# Refining a minibinder against pyridoxine 5'-phosphate oxidase

The target is pyridoxine 5'-phosphate oxidase from Actinomycetes: MITSSTTFGSDTAHPDTDPTDPLALAKEWLPEHEDGLRPLMALSTTDLDGYPDVRHVLLSAFDGAAFYFNTDVRSRKTAQLESDPRAALALVWPDIGRQLVVQGDVHRVSDEEAASVFQQRSRYLQLLAWVNDDQTARMPLAERRDAWERFAEAHPPGSLLLAPPSWYGYKIAPRRMTFWRGDSDGPSNRLEYRYIANAWTLDRLAG

The starting design is a minibinder of 74 residues: MKLTFNEVVEEVVEKIDEKHPDDDFDDVEQELIELFSTYEPVDDPPAFGEDEYDRSEYLLDHLEAAWKERRKRR

Computed backbone of the complex, before any changes:
């Protein structure tokens, strides 16, 4: 006997136990990949005039407590986060019908942690962090190429290159986490966790 | 011929691997990026960032993954 849809479906009127810890659930949804591909996330911030802004960045890490990403200090998102350190992120796994939305407070990582991350980056990204600034962006293309080449020649692969003062890392401390699951045989559902009074409170929402 | 982002990544990796069979990814990283920049993928990736760093980070993840996969098959 088998009915594949009934082993998972909403017709289990009684037996489901919801996870109590959304951080553990997020860890389960974000499997560690040894192939090096990091999840792409939409990151929403508040523009300086109060309107929302959004772009895609890589999720650098999730350590079981916070969601990490890196960016250039001169980017628009950095100015926005330094002015209003609140953000939301969204991750989508279309092939398996999952979506995770996180709202939270943004903090800069420590200088020591940022320097450690910089040392792990490929030399190309290290070079880019040094030479991709507003002054360089205003140069004619030939001058930008010359500046890049001179800097790269001065810092060949294998040599030590320290992080520039403009190197920042950020982490998002979640205050609300929403897990969406699609169901091919029934309605989707959402589990929404809010951090209130030092504990996660769960609401079940329609999908 | 019009190629998708992933198809361009595979072609670039193939060409550079054939040209530099004894080099590691770190040695050829800049050449990979330069060769990639000569293409115009039909489905430019959703790694739509605000700046070159965001786009470069996304591209390099894909180039490195494809490079490692190809080197496992040698």
């Amino acid at each position: 006997m088998i009915t594949s849809s009934t082993t998972f479906g909403s017709d289990t009127a009684h037996p489901d136990t919801d996870p109590t810890d959304p951080l553990a659930l997020a860890k389960e949804w974000l499997p560690e990949h040894e192939d090096g591909l990091r999840p792409l996330m939409a990151l929403s911030t508040t523009d300086l005039d109060g309107y929302p802004d959004v772009r895609h960045v890589l999720l650098s890490a999730f350590d079981g407590a916070a969601f990490y990403f890196n960016t250039d200090v001169r980017s628009r998102k950095t100015a926005q986060l330094e002015s209003d350190p609140r953000a939301a992120l969204a991750l989508v796994w279309p092939d398996i019908g999952r979506q995770l939305v996180v709202q939270g407070d943004v903090h800069r990582v420590s200088d020591e942690e940022a320097a450690s991350v910089f040392q792990q980056r490929s030399r190309y990204l290290q070079l880019l962090a040094w030479v991709n600034d507003d002054q360089t962006a205003r140069m004619p293309l030939a001058e930008r190429r010359d500046a890049w080449e001179r800097f790269a020649e001065a810092h060949p692969p294998g040599s030590l290159l320290l992080a520039p003062p403009s190197w920042y890392g950020y982490k998002i401390a979640p205050r609300r986490m929403t897990f969406w699951r699609g169901d091919s045989d029934g309605p989707s559902n959402r589990l929404e966790y809010r951090y209130i009074a030092n504990a996660w409170t769960l609401d079940r929402l329609a999908g | 011929m019009k190629l998708t982002f992933n198809e361009v990544v595979e072609e670039v990796v193939e060409k550079i691997d054939e040209k530099h069979p004894d080099d590691d990814f770190d040695d050829v990283e800049q050449e990979l990026i330069e060769l990639f920049s000569t293409y115009e993928p039909v489905d430019d990736p959703p790694a739509f960032g605000e700046d070159e760093y965001d786009r470069s980070e996304y591209l390099l993840d894909h180039l490195e993954a494809a490079w490692k996969e190809r080197r496992k098959r040698r």

The site combines greasy surfaces with positive charge. A target helix presents Tyr124, Leu125 and Leu128 to the binder's second and third helices, while target Leu37, Leu40 and Leu58 offer the third helix another hydrophobic patch. Target Arg38, Arg55, Lys77 and Arg121 pair with acidic residues in that third helix and the loop before it.

All structures and binding effects described here are computed rather than measured. Each round makes one substitution in the template, meaning the best design so far, and is judged against it.

## Round 1: Tyr53Pro

Let's talk about Tyr53Pro. It is predicted to leave binding about the same. In the binder's third helix, Tyr53 hydrogen-bonds to target Arg121 and lies against target Leu125, Leu128 and Trp167. Proline keeps only the Leu128 contact, and a salt bridge to target Lys77 passes from binder Asp54 to Asp51. The contacts do not explain why losing so much costs so little. Tyr53 stays.

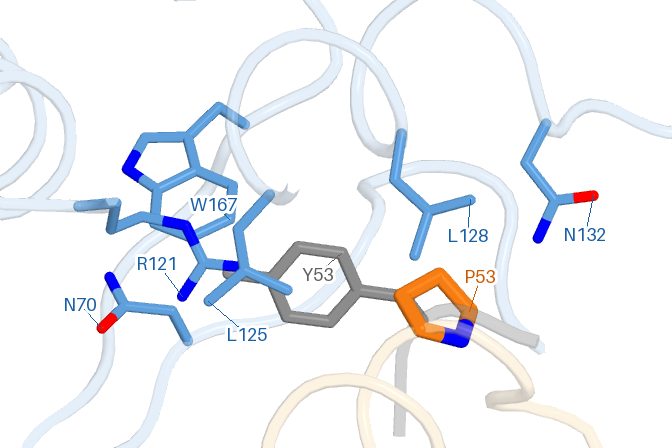
Tyr53Pro, with the old side chain in gray, the new one in orange and target residues, including Arg121, Leu125, Leu128 and Trp167, in blue. Dashes in these pictures mark polar contacts in a single prediction; the description keeps to bonds found in a majority of the models.

## Round 2: Asp51Gly

The predicted consequence of Asp51Gly is preserved binding. This loop aspartate only grazes target Thr71, Asp72, Ser75 and Lys77, and glycine makes no lasting contact. Nearby, binder Pro46 meets target His56, while a few other contacts lapse. The aspartate probably contributes little, but with nothing gained the template keeps it.

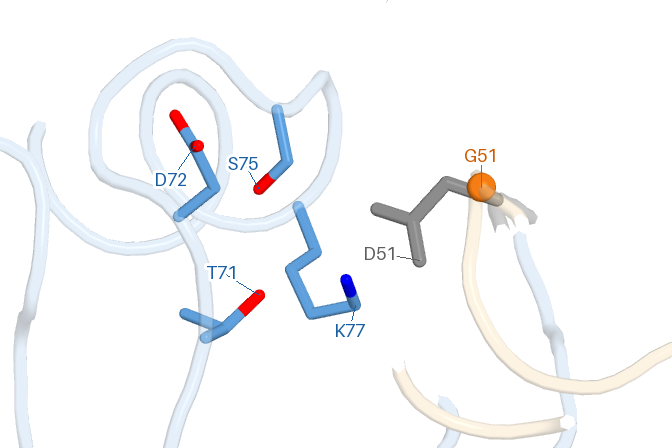
Asp51Gly beside target Thr71, Asp72, Ser75 and Lys77.

## Round 3: Glu52Tyr

Should Glu52Tyr be made, recognition of the target is expected to continue essentially unaltered. Glu52, in the third helix, rests against target Leu128, whereas tyrosine lies against target Asn132. The ring seems to trade one contact for another of similar worth, and it is not adopted.

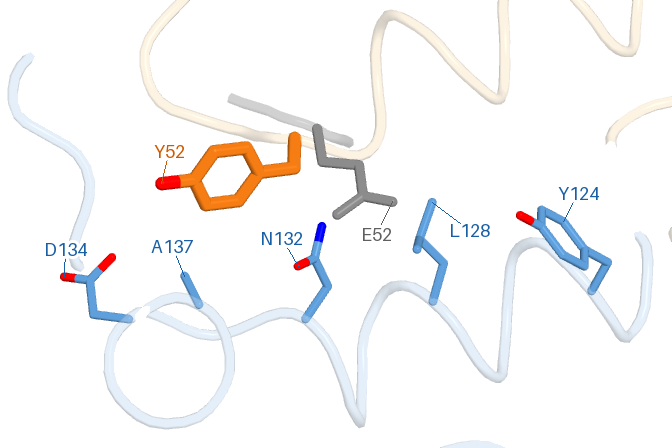
Glu52Tyr with target residues including Tyr124, Leu128 and Asn132.

## Round 4: Asp51Thr

For the binder carrying Asp51Thr, the modelled association is on par with the template. Threonine settles against target Ser75, which aspartate only brushes. With glycine also tolerated, this loop position appears to depend little on charge or bulk. The starting design remains the template.

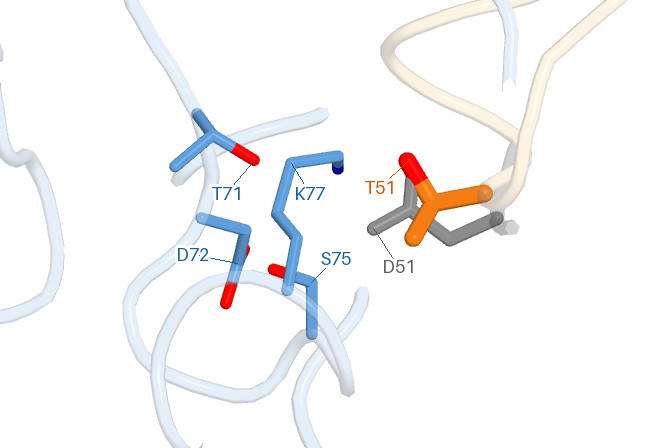
Asp51Thr near target Thr71, Asp72, Ser75 and Lys77.

## Round 5: Ser56Ala

Let's talk about Ser56Ala. It is predicted to help binding. Both residues sit in the third helix, in only glancing contact with target Tyr124, Leu125 and Leu128. The differences lie around them: binder Tyr53 now reaches target Ala129, binder Asp54 meets target Val57, and binder Tyr58 meets target Leu58. Meanwhile binder Glu52 leaves target Leu128, and Asp54 loses its salt bridge to target Lys77.

Alanine favors a helix more than serine does and brings no hydroxyl to this greasy surface, which may let the helix seat better. Ala56 enters the template.

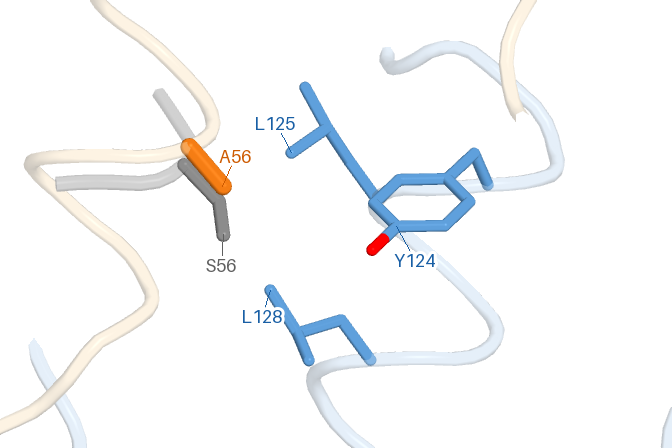
Ser56Ala facing target Tyr124, Leu125 and Leu128.

## Round 6: Ser37Asp

The computed consequence of Ser37Asp is preserved binding. Neither residue at this position in the binder's second helix keeps contact with the target. Along the same helix, Gln30 gains a contact with target Trp148 and Glu34 a salt bridge with target Arg145, yet these bring no clear advantage. The template retains serine in this round.

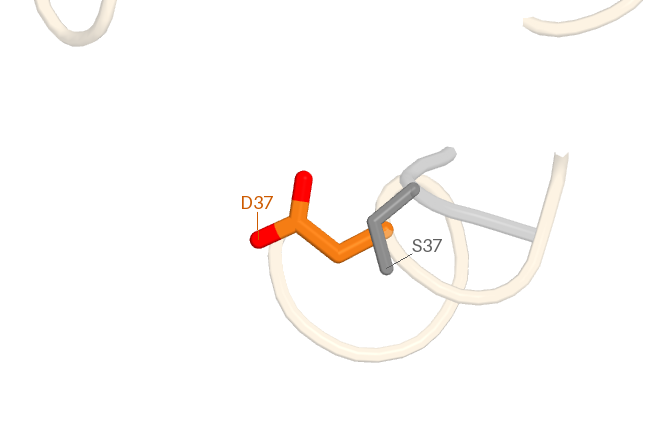
Ser37Asp, with no target residue close enough to be drawn.

## Round 7: Tyr53Leu

Should Tyr53Leu be made, recognition is predicted to stay much as it is. Leucine keeps the tyrosine's contacts with target Leu128 and Ala129, but gives up target Leu125 and Trp167 and the hydrogen bond to target Arg121. Together with the proline result, this suggests that the aromatic ring and its hydroxyl are dispensable. The template is unchanged.

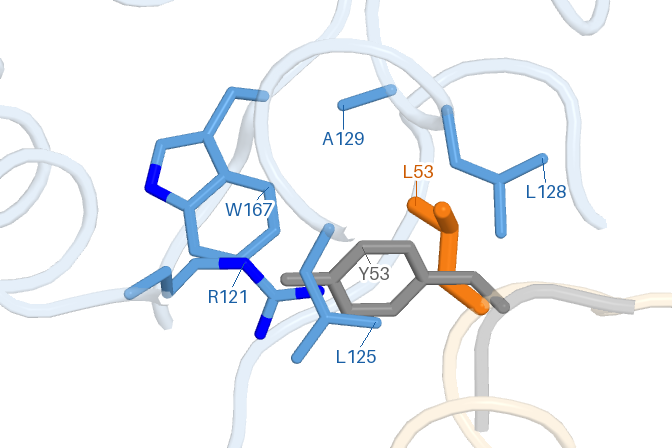
Tyr53Leu among target Arg121, Leu125, Leu128, Ala129 and Trp167.

## Round 8: Gly49Val

For the binder carrying Gly49Val, the predicted association is favored over that of the template. Glycine, in the loop before the third helix, has no stable partner, whereas valine leans on target Leu40. Its neighbors adjust: binder Phe48 releases target Leu40 and His56, while binder Glu50 forms a backbone-to-backbone hydrogen bond with His56 and no longer sits near the like charge of target Asp53. Binder Glu52 and Asp54 also gain contacts with target Leu128 and Leu58, respectively.

Replacing flexible glycine with a nonpolar residue plausibly steadies the loop in a better-fitting shape. Val49 joins the template.

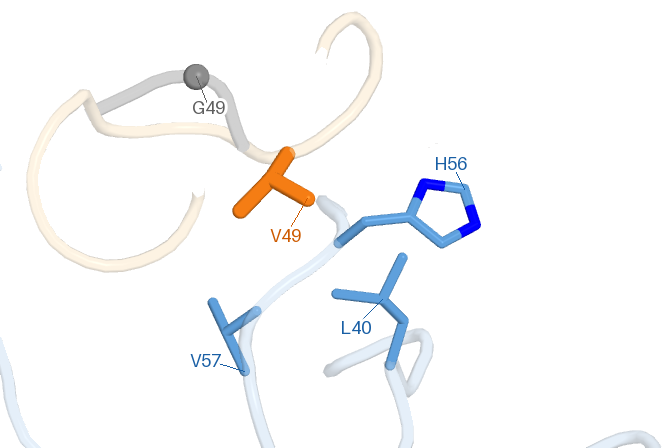
Gly49Val near target Leu40, His56 and Val57, with the old binder laid onto the new pose.

## Round 9: Ser37Asp

On the template that now carries Val49, the predicted consequence of Ser37Asp is strengthened binding. This second-helix position still has no lasting contact with the target, so the contacts do not explain the gain. The same substitution is neutral in round 6, a reminder that a result on one template need not hold on another. Asp37 is carried forward.

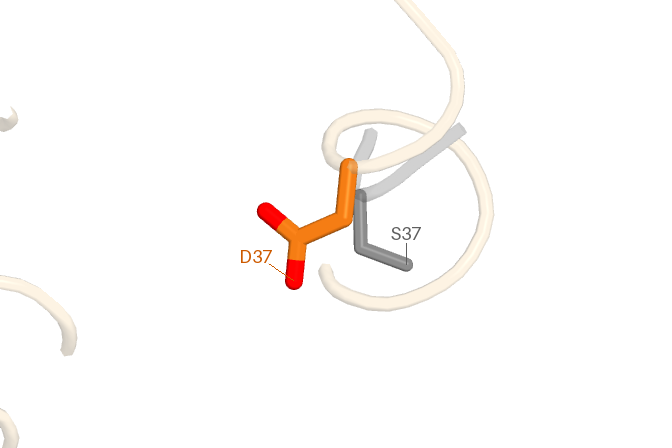
Ser37Asp, shown without target residues because none lies close enough.

## Round 10: Asp61Tyr

Should Asp61Tyr be made, recognition of the target is expected to deteriorate. Asp61, in the third helix, forms a salt bridge with target Arg38. Tyrosine exchanges this for contact with target Leu37 and Leu40, and the binder shifts on the site. Its loop gains contacts with target His56, but its Glu29 and Gln30 come away from target Tyr124, and its Val49 from Leu40.

The lost charge pair, the added bulk or both may be responsible: a new hydrophobic contact can cost more than it brings. Asp61 stays.

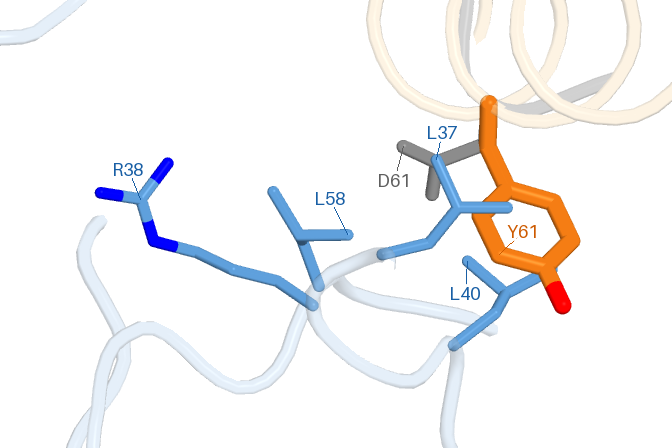
Asp61Tyr with target Leu37, Arg38, Leu40 and Leu58, the old binder overlaid on the new pose.

## Round 11: Pro46Ala

Let's talk about Pro46Ala. It helps binding, according to the prediction. Proline and alanine alike only skim target Leu40 from the binder's loop, so the contacts offer no explanation. Removing the proline ring might let the backbone relax, but that is conjecture. Ala46 becomes part of the template.

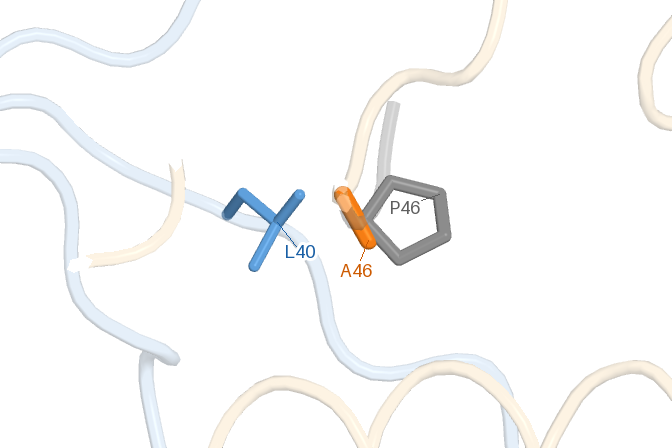
Pro46Ala beside target Leu40.

## Round 12: Ile33His

For the binder carrying Ile33His, the computed association is level with the template. Ile33, in the second helix, lies against target Tyr124, and histidine keeps that contact while adding a hydrogen bond. Binder Glu52 also trades target Leu128 for a hydrogen bond to target Asn132. Such bonds replace ones made with water, which may be why they yield no net gain. Ile33 is retained.

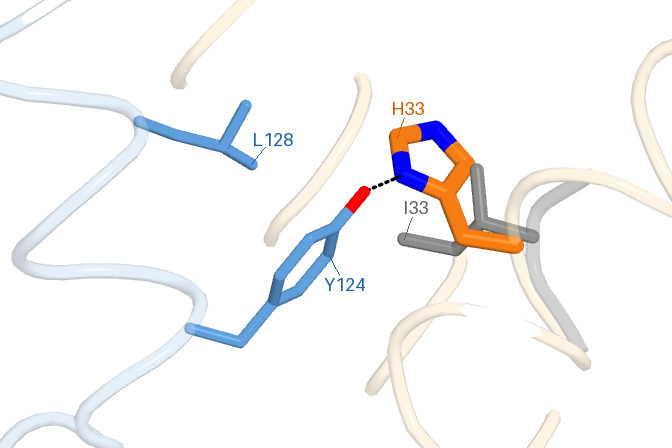
Ile33His with target Tyr124 and Leu128.

## Round 13: Glu57Thr

Let's talk about Glu57Thr. It makes no clear difference to predicted binding. From the third helix, Glu57 forms salt bridges with target Arg38 and Arg121 and touches target Leu58 and Leu125. Threonine keeps only the leucine contacts. The charge pairs may do little more than repay the cost of drawing glutamate out of water. The template keeps Glu57.

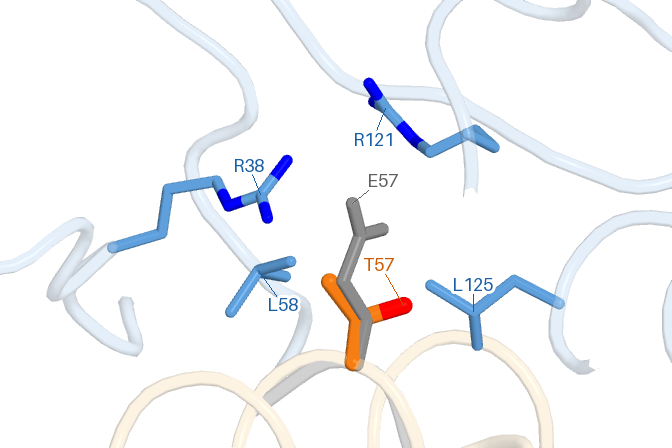
Glu57Thr among target Arg38, Leu58, Arg121 and Leu125.

## Round 14: Glu50Asp

The modelled consequence of Glu50Asp is preserved binding. The shorter loop residue loses the salt bridge with target Arg55 but still rests against it. It also retains the salt bridge to target Lys77 and the backbone hydrogen bond to target His56, which apparently suffice. Glu50 stays.

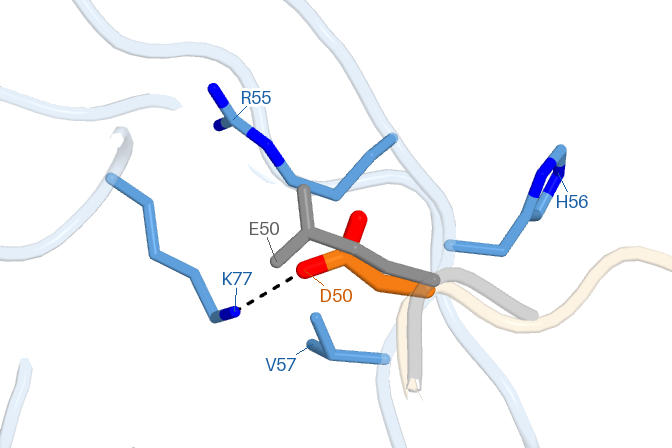
Glu50Asp beside target Arg55, His56, Val57 and Lys77.

## Round 15: His62Tyr

Should His62Tyr be made, recognition is expected to continue much as before. Both rings reach from the third helix to target Leu37 and seem to cover it about equally well. The substitution is not carried forward.

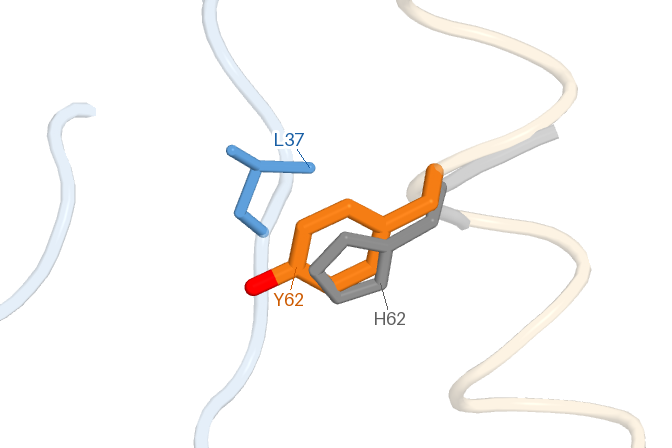
His62Tyr next to target Leu37.

## Round 16: Ile33Met

For the binder carrying Ile33Met, the predicted association is on par with the template. Methionine meets target Tyr124 just as isoleucine and histidine do, suggesting that this second-helix position accepts varied side chains of roughly this size. The template is unchanged.

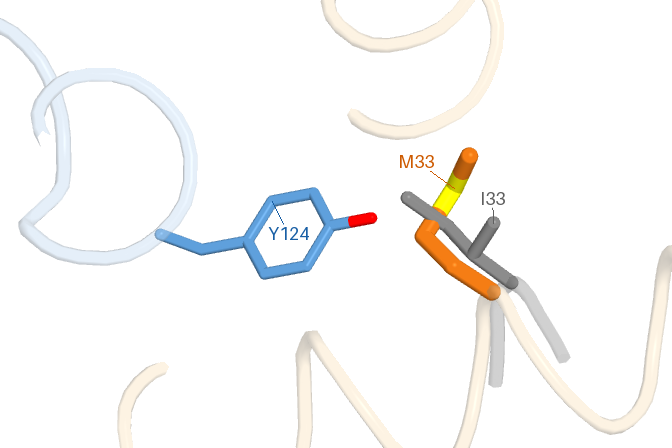
Ile33Met next to target Tyr124.

## Round 17: Val49Ala

Let's talk about Val49Ala. It is predicted to help binding. Alanine keeps the loop's contact with target Leu40, so the contacts alone do not distinguish it from valine. One reading that also fits the glycine result is that a methyl group is enough to reach Leu40 and restrain the loop, while branched valine fits less comfortably. Ala49 is kept.

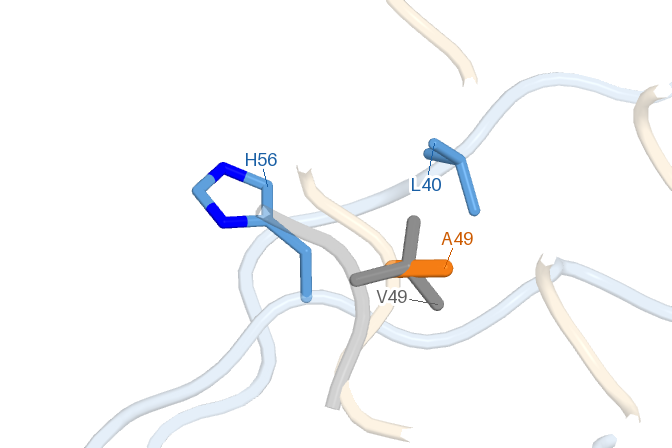
Val49Ala near target Leu40 and His56.

## The resulting design

The best design carries Ser37Asp, Pro46Ala, Gly49Ala (by way of valine) and Ser56Ala, and its predicted binding is far better than that of the start.

Its sequence is: MKLTFNEVVEEVVEKIDEKHPDDDFDDVEQELIELFDTYEPVDDPAAFAEDEYDRAEYLLDHLEAAWKERRKRR

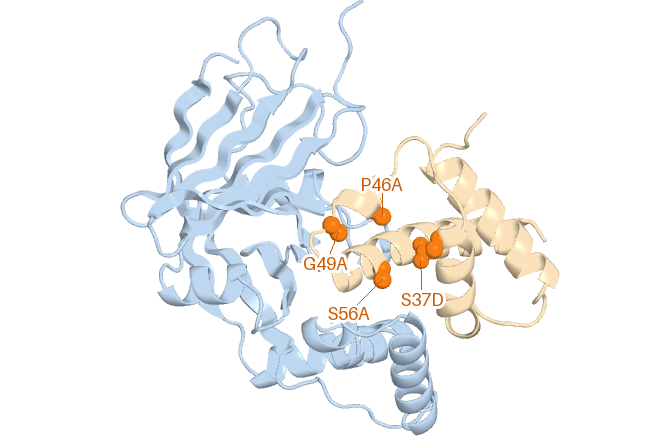
The whole final complex, with the target in pale blue, the binder in pale orange and side chains that differ from the start as orange spheres.

## What this target wants from a binder

The predictions favor a binder whose third helix spans both hydrophobic patches. Binder Tyr53 and Leu60 cover the target helix around Leu125, while binder Tyr58 and His62 cover target Leu40, Leu58 and Leu37. From the second helix, Glu29, Gln30 and Ile33 gather around target Tyr124. Acidic residues at binder positions 50, 57 and 61 meet the target's positive charges. Of these, the case for keeping Asp61 is strongest, since position 50 accepts either acid and position 57 tolerates threonine.

The predicted gains come mostly from small side chains: alanine at binder position 56 facing the hydrophobic helix, alanine at 49 against target Leu40, and alanine in place of proline at 46. Aspartate at binder position 37 is favored in one of two settings, for no evident reason. The alternatives tried at binder positions 33, 51, 52, 53 and 62 make little difference, even when they add a ring or a hydrogen bond. The predictions argue against glycine at 49, serine at 56, and a bulky, uncharged tyrosine at 61 in place of the salt bridge to target Arg38.